The target is the ribosomal silencing factor RsfS from Betaproteobacteria.

Target sequence: MGPEKLAKIAVAALEDVKGRDIRAFNVRKMTALFDKVIIASGDSNRQVRALANNVCEEVRKAGGKVYSTEGGQAGEWVLVDLGAVVVHVMQPAVRQYYNLEEIWGTPQRPAPRKSPVRKTAASGTGTAARRKAR

Starting minibinder: SLARDRRLAKEQIEETERVLRETEKLKLTPEQREKVDKIKKKIGELRAKFDAGNKEYKLIFFISWRLYLQEEVILAAAQ

Structure prediction before any mutation:
Amino acid sequence: MGPEKLAKIAVAALEDVKGRDIRAFNVRKMTALFDKVIIASGDSNRQVRALANNVCEEVRKAGGKVYSTEGGQAGEWVLVDLGAVVVHVMQPAVRQYYNLEEIWGTPQRPAPRKSPVRKTAASGTGTAARRKAR
Amino acid sequence: SLARDRRLAKEQIEETERVLRETEKLKLTPEQREKVDKIKKKIGELRAKFDAGNKEYKLIFFISWRLYLQEEVILAAAQ
């Protein structure tokens, strides 16, 4: 399943459970580890878990693979790894605190032009192998 | 795999720590120093969680990546 279709399924699953402030970013130029990142908010630990669970369910129903989830116990931030797409579901305060969107959302922000994060994430000898190993 | 995810998280922490060490060699304004000190505290806490065996390696990776970018902006401005 291509990253575009996978992302559309994930966004629709987030919308079905009233996910808020759903943003999707193309990150291919920044890393070889994945193609898209989706960030959404839930207002409580229960809603965050429900949003993440529905993403997993809808992706599996469509024939996609859910590789892993992290963070579900506390429910403030759950990460869902779909392979080419990574989904972050966060309570609003946690989302604001970490501000992960600055990594991907605005090339005008004072992000370093010579960022080794892109080199570290993309230049590891196993970058392509890491994707294949999934 | 868990082993791959652990390696990526470790490498990103180490890269962030490396940039922090490079920044410490430079003359910083009081504002820059305060920002660096906050990043240093956060990466230290993240390293401690990692060393204690926390297995949320993907979350650790993304947090460290964000801290890395914050530190790189400061390094570029201080040079």

Nothing here is measured in a lab: both the structures and the effects on binding are computational predictions.

The first variant, E11→R, reverses a charge on binder helix 1, where E11 has no lasting contact with the target. It is predicted to bind about as well as the starting sequence, which remains the working design. R11 finds no steady partner either, which probably explains the tie. As the binder shifts, its R66 trades packing against target E102 for a hydrogen bond to the backbone of target Y98.

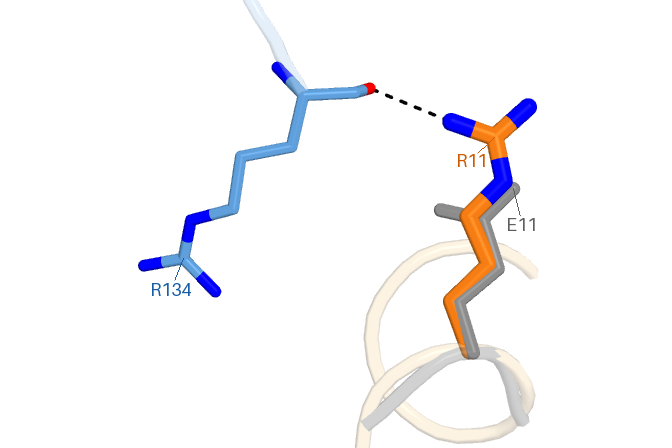
E11→R near target R134, with the old binder overlaid on the new pose, the old side chain in gray, the new one in orange and the target residue in blue. In every panel, a dashed line is a polar contact in that particular model; the text follows the consensus of the predictions, so the two can differ.

K55→N changes a binder loop residue that only grazes target E70. The prediction is an improvement, and the substitution joins the working design. The binder settles differently, but N55 makes the same glancing contact, so the contacts do not explain the gain. Asparagine often suits turns and may help shape this loop.

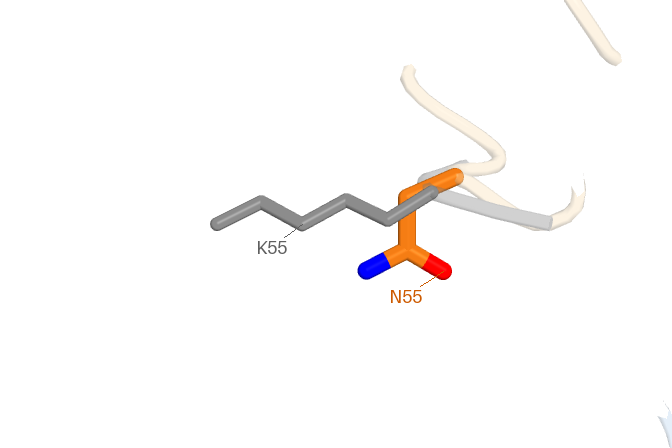
K55→N, with no target residue close enough to be drawn.

I63→P replaces an isoleucine on binder helix 3 that rests against target W77 and Y98. Its computed affinity comes out far behind that of the working design. The variant cannot be placed reliably on the target. Proline lacks the backbone NH that a helix needs, so it probably distorts helix 3 as well as removing a hydrophobic contact.

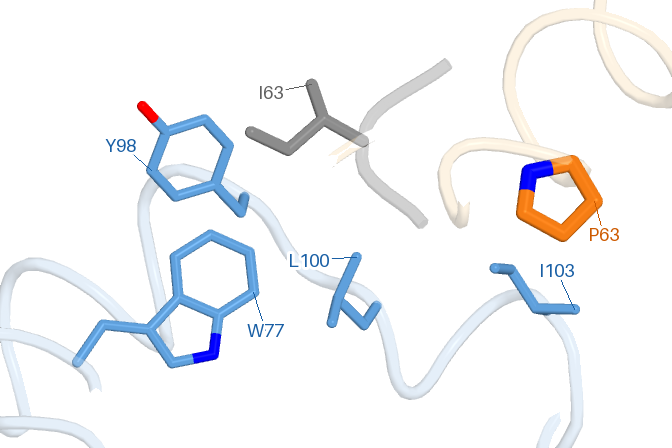
I63→P overlaid on the earlier pose, beside target W77, Y98, L100 and I103.

E56→M alters a binder loop residue that hydrogen-bonds to the backbone of target G71. Introducing it sharply decreases the predicted affinity. M56 merely brushes target E70 and G71, and the hydrogen bond is gone. Methionine has a similar reach but no carboxylate, which suggests that the polar tip is what holds this loop in place.

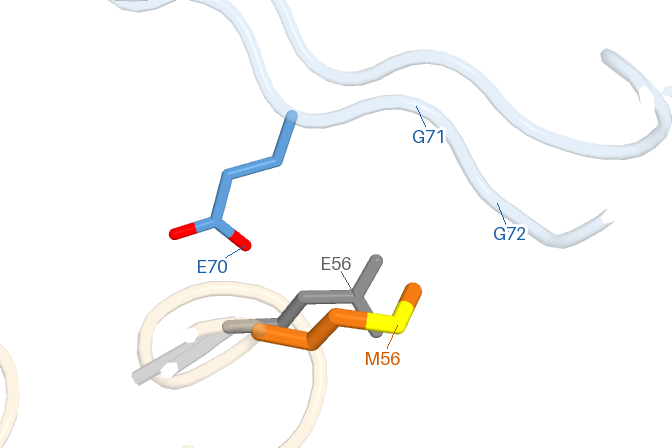
E56→M beside target E70, G71 and G72.

R66→F replaces a helix 3 arginine that lies against target L100, E102 and I103, forms a salt bridge with that glutamate and hydrogen-bonds to the backbone of target N99. According to the prediction, this variant binds better, and it becomes the working design, with N55 retained.

F66 nestles among target W77, H88, L100, I103 and W104. Burying a ring in this largely hydrophobic pocket seems to be worth more than the arginine's polar bonds. The binder also moves, bringing helix 2 into play: its K42 and E45 hydrogen-bond to target Y97, and K42 leans on target Y98. In exchange, binder F62 loses touch with target W104, and binder W65 with target I103.

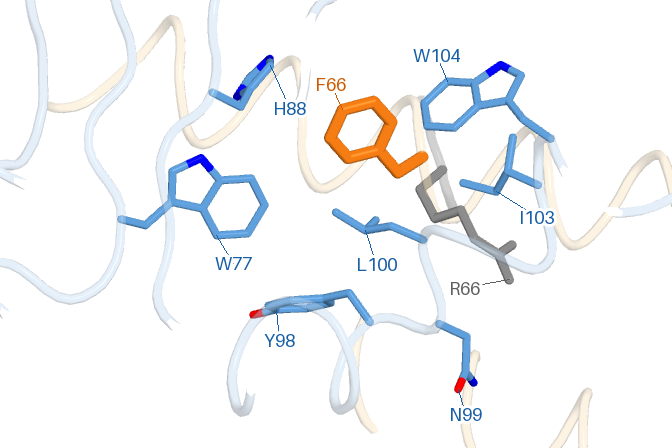
R66→F among target W77, H88, Y98, N99, L100, I103 and W104.

L8→V/L59→W changes two binder leucines. L8 has no stable contact in the working design, while L59 sits against target W77 and L79 and makes a backbone hydrogen bond to target E70. Binding is expected to be much looser, and no reliable bound structure emerges. Tryptophan may be too bulky for the space at 59, though its effect cannot be separated from that of V8.

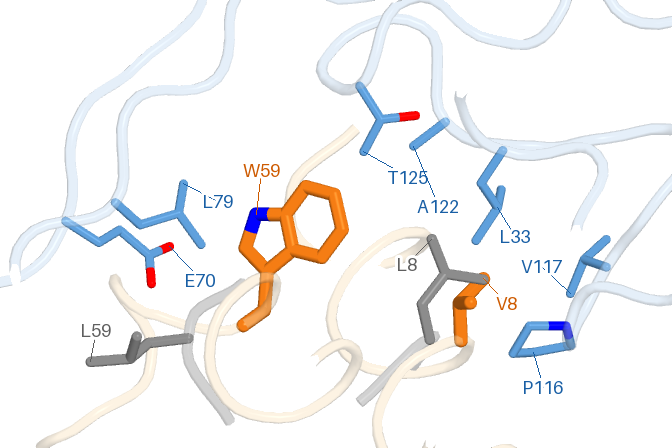
L8→V/L59→W overlaid on the earlier pose, with target residues including L33, E70 and L79.

K58→I replaces a well-connected lysine on binder helix 3. K58 forms a salt bridge with target D81, hydrogen-bonds to target S68, lies along target E70 and L79, and bonds to that E70 through the backbone. The variant is predicted to be a far weaker binder than the working design. I58 keeps the backbone bond and the packing, but it now puts a nonpolar group against target D81 and offers S68 nothing. Losing the charged amine is the likely cost.

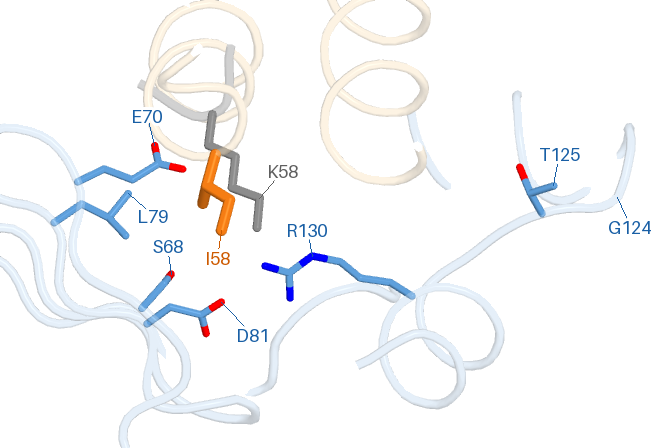
K58→I with target residues including S68, E70, L79 and D81.

Q12→L swaps out a helix 1 glutamine that has no regular partner on the target. The computed result is a large regression from the working design. Yet L12 gains contact with target P116 and V117, and binder F61, Y68 and L69 also pick up contacts along the target's C-terminal tail. Meanwhile, binder F66 lets go of target I103, and binder E72 loses a salt bridge to target R109. The tail's sequence looks flexible, so touching it may be poor compensation.

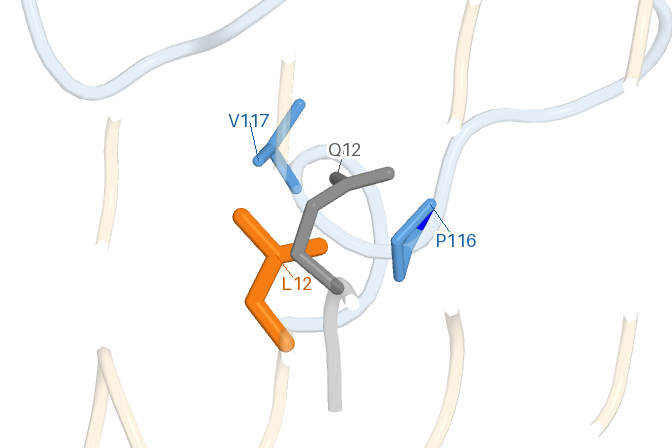
Q12→L beside target P116 and V117.

L67→F enlarges a helix 3 residue that only skims target Y98. The modelled affinity falls far short of the working design's. F67 makes no lasting contact, and the shifted binder loses both the packing of its K42 against target Y98 and the salt bridge from its E72. The ring may disturb how the binder's own helices fit together.

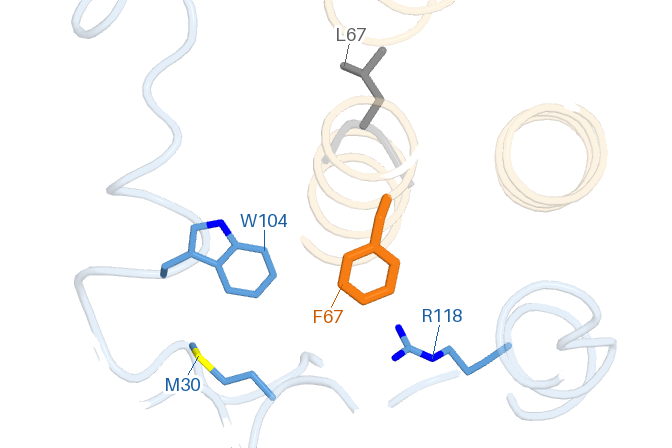
L67→F with the old binder overlaid on the new pose, showing target M30, W104 and R118.

K58→T returns to the binder lysine that links target S68 and D81. This substitution greatly lowers the predicted affinity. T58 retains the backbone bond, touches target L79 and adds a hydrogen bond to target E70, but it engages neither S68 nor D81. Taken with the isoleucine result, this suggests that the site needs reach and positive charge, and that polarity alone is insufficient.

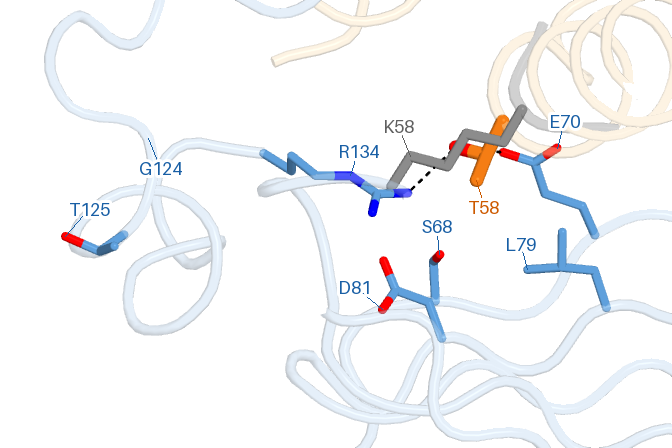
K58→T with target residues including S68, E70, L79 and D81.

F66→W enlarges the binder ring seated among target W77, H88, L100, I103 and W104. The prediction has it binding worse than the working design. W66 holds on to target L100, I103 and W104 but loses W77 and H88. The pocket apparently selects for shape as well as hydrophobicity, and the double ring may not seat as deeply.

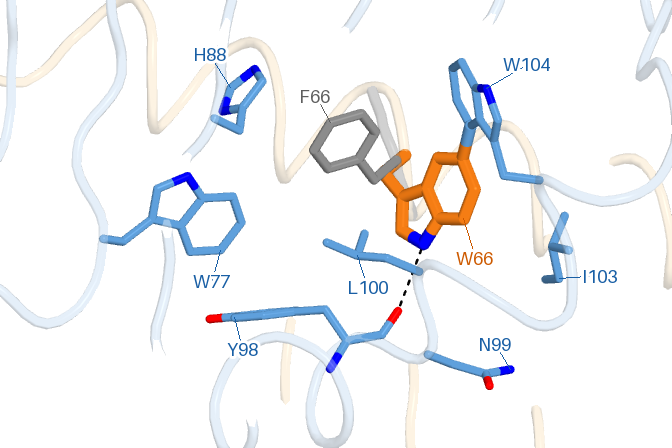
F66→W among target residues including W77, H88, L100, I103 and W104.

D5→F/Q12→G changes two residues on binder helix 1: D5, which sits near the like-charged target E70, and Q12, which has no steady contact. The pair is expected to bind far more loosely than the working design. Neither new residue engages the target, so direct contacts explain little. Glycine may destabilize the helix enough to outweigh any relief from charge repulsion, although F5 could also be responsible.

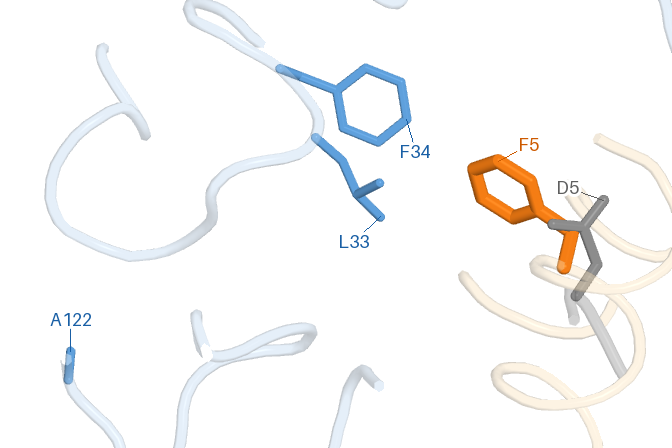
D5→F with target L33, F34 and A122.

In E45→V/L69→S, binder E45 starts out hydrogen-bonded to target Y97, and binder L69 rests on target M30 and I103. This variant is modelled as a much weaker binder. V45 has no stable contact, S69 hardly reaches target I103, and binder K42 slips off target Y98. Each substitution removes chemistry suited to its neighbors, polar at 45 and hydrophobic at 69, so either or both could account for the drop.

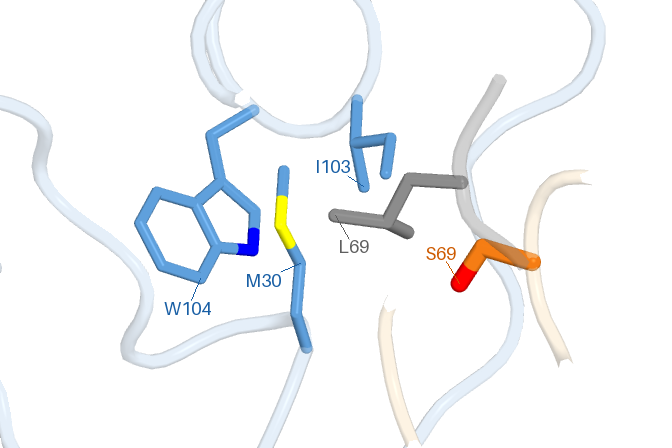
L69→S beside target M30, I103 and W104.

Q12→D puts a negative charge in place of the unpartnered glutamine on binder helix 1. It is a predicted step back from the working design. D12 makes only a faint contact with target R118. Leucine, glycine and aspartate at this position all appear in poorer variants, so glutamine may help maintain the binder's shape or orientation, but its contacts do not show how.

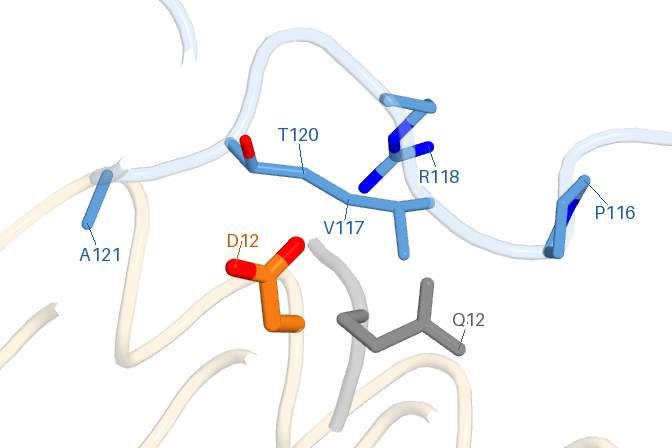
Q12→D near target P116, V117, R118, T120 and A121.

E11→R/E72→G pairs the earlier charge reversal at binder E11, which has no steady contact, with a change to binder E72, the salt-bridge partner of target R109. Its predicted affinity trails the working design's by a wide margin. R11 now touches target V117, G72 scarcely meets target R109, and binder F66 pulls away from target W77 and H88. E11→R alone is neutral in the starting sequence, so suspicion falls on the glycine, which may loosen helix 3.

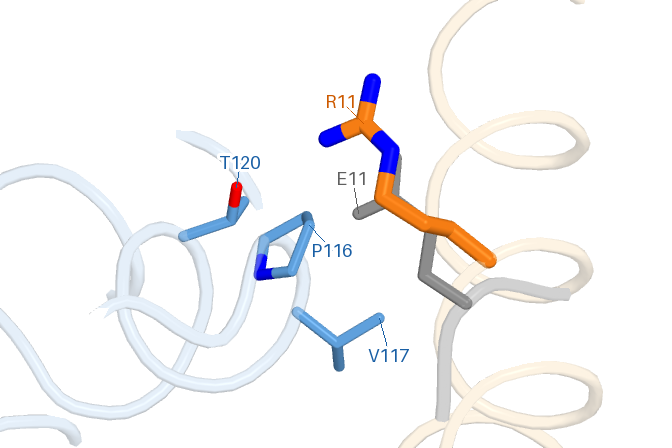
E11→R near target P116, V117 and T120.

K58→Y/Q70→I replaces two polar residues on binder helix 3. K58 bonds to target S68 and D81, while Q70 hydrogen-bonds to the backbone of target Y98 and touches target I103. Introducing the pair steeply reduces the computed affinity, leaving no trustworthy model of the complex. Tyrosine cannot form the salt bridge and isoleucine has no side-chain hydrogen bond to offer, so both may contribute.

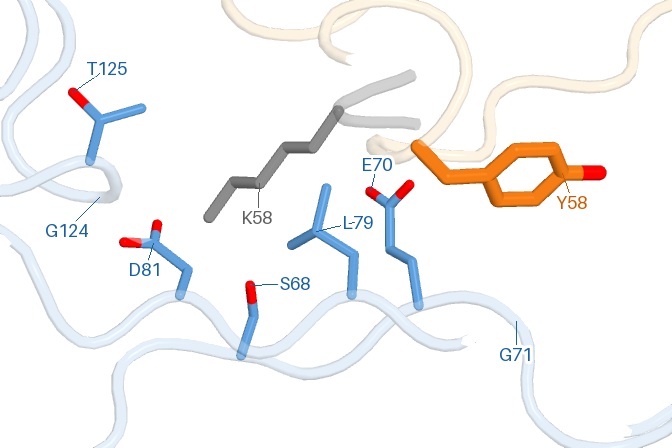
K58→Y overlaid on the earlier pose, with target residues including S68, E70, L79 and D81.

F62→H/V73→Q also changes two residues on binder helix 3. F62 sits against target F34, L79, V86 and H88, while V73 just brushes target T106. According to the prediction, the variant binds better than the working design, and both substitutions are kept.

H62 preserves those ring contacts and adds a hydrogen bond to target H88. Q73 hydrogen-bonds to the backbone of target E102 and I103 and lies against the latter. Adding polar bonds while retaining packing is a plausible reason for the gain, though neither substitution is tested alone. The salt bridge from binder E72 to target R109 disappears here, as it does in many poorer variants, so its loss alone is unlikely to explain their results.

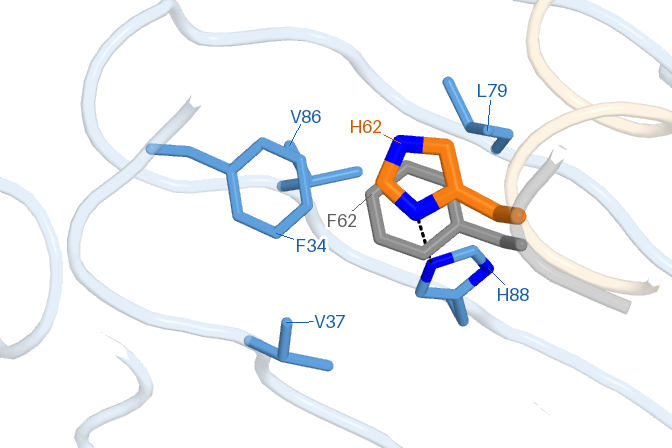
F62→H among target F34, V37, L79, V86 and H88.

The best design overall carries K55→N/F62→H/R66→F/V73→Q. Its interface is modelled with confidence, and it is predicted to bind far better than the starting sequence.

Final sequence: SLARDRRLAKEQIEETERVLRETEKLKLTPEQREKVDKIKKKIGELRAKFDAGNNEYKLIFHISWFLYLQEEQILAAAQ

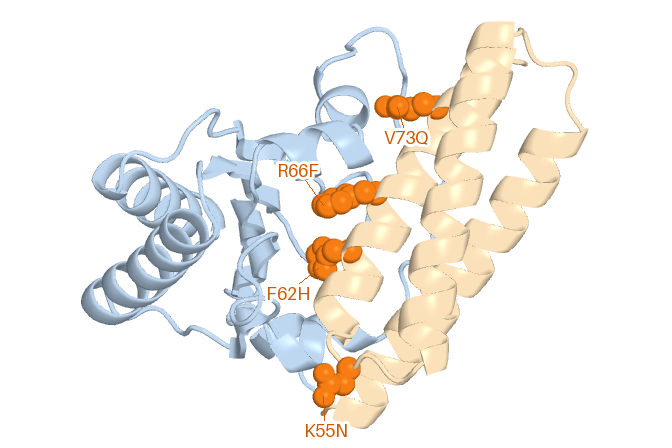
The final complex, with the target in pale blue, the binder in pale orange and the side chains that differ from the start as orange spheres.

Against RsfS, the predictions favor an intact helix laid across the target's hydrophobic face. Binder position 66 does best with phenylalanine, ahead of arginine or tryptophan, in the pocket lined by target W77, H88, L100, I103 and W104. Around it, the binder supplies aliphatic side chains at 59, 63 and 69 and aromatic rings at 61 and 65. Position 62 accepts a ring that can also hydrogen-bond to target H88, at least alongside glutamine at 73.

Around that core, the predictions favor well-placed polar groups. The clearest cases are binder K58, which reaches target S68 and D81, and binder E56, which bonds to the backbone of target G71, with asparagine preferred to lysine next door at 55. The best design also uses its K42 and E45 to hold target Y97, and its Q70 and Q73 to bond to the target's backbone.

The predictions disfavor proline in the binding helix and the loss of the charged side chains at 56 and 58. Extra bulk at binder position 67 fares poorly too, as does every tested variant that replaces binder Q12. Paired substitutions add more tentative warnings against glycine in the helices, tryptophan at 59 and a small polar residue at 69. New contacts with the target's tail do not appear to be worth having when they unseat the ring at 66.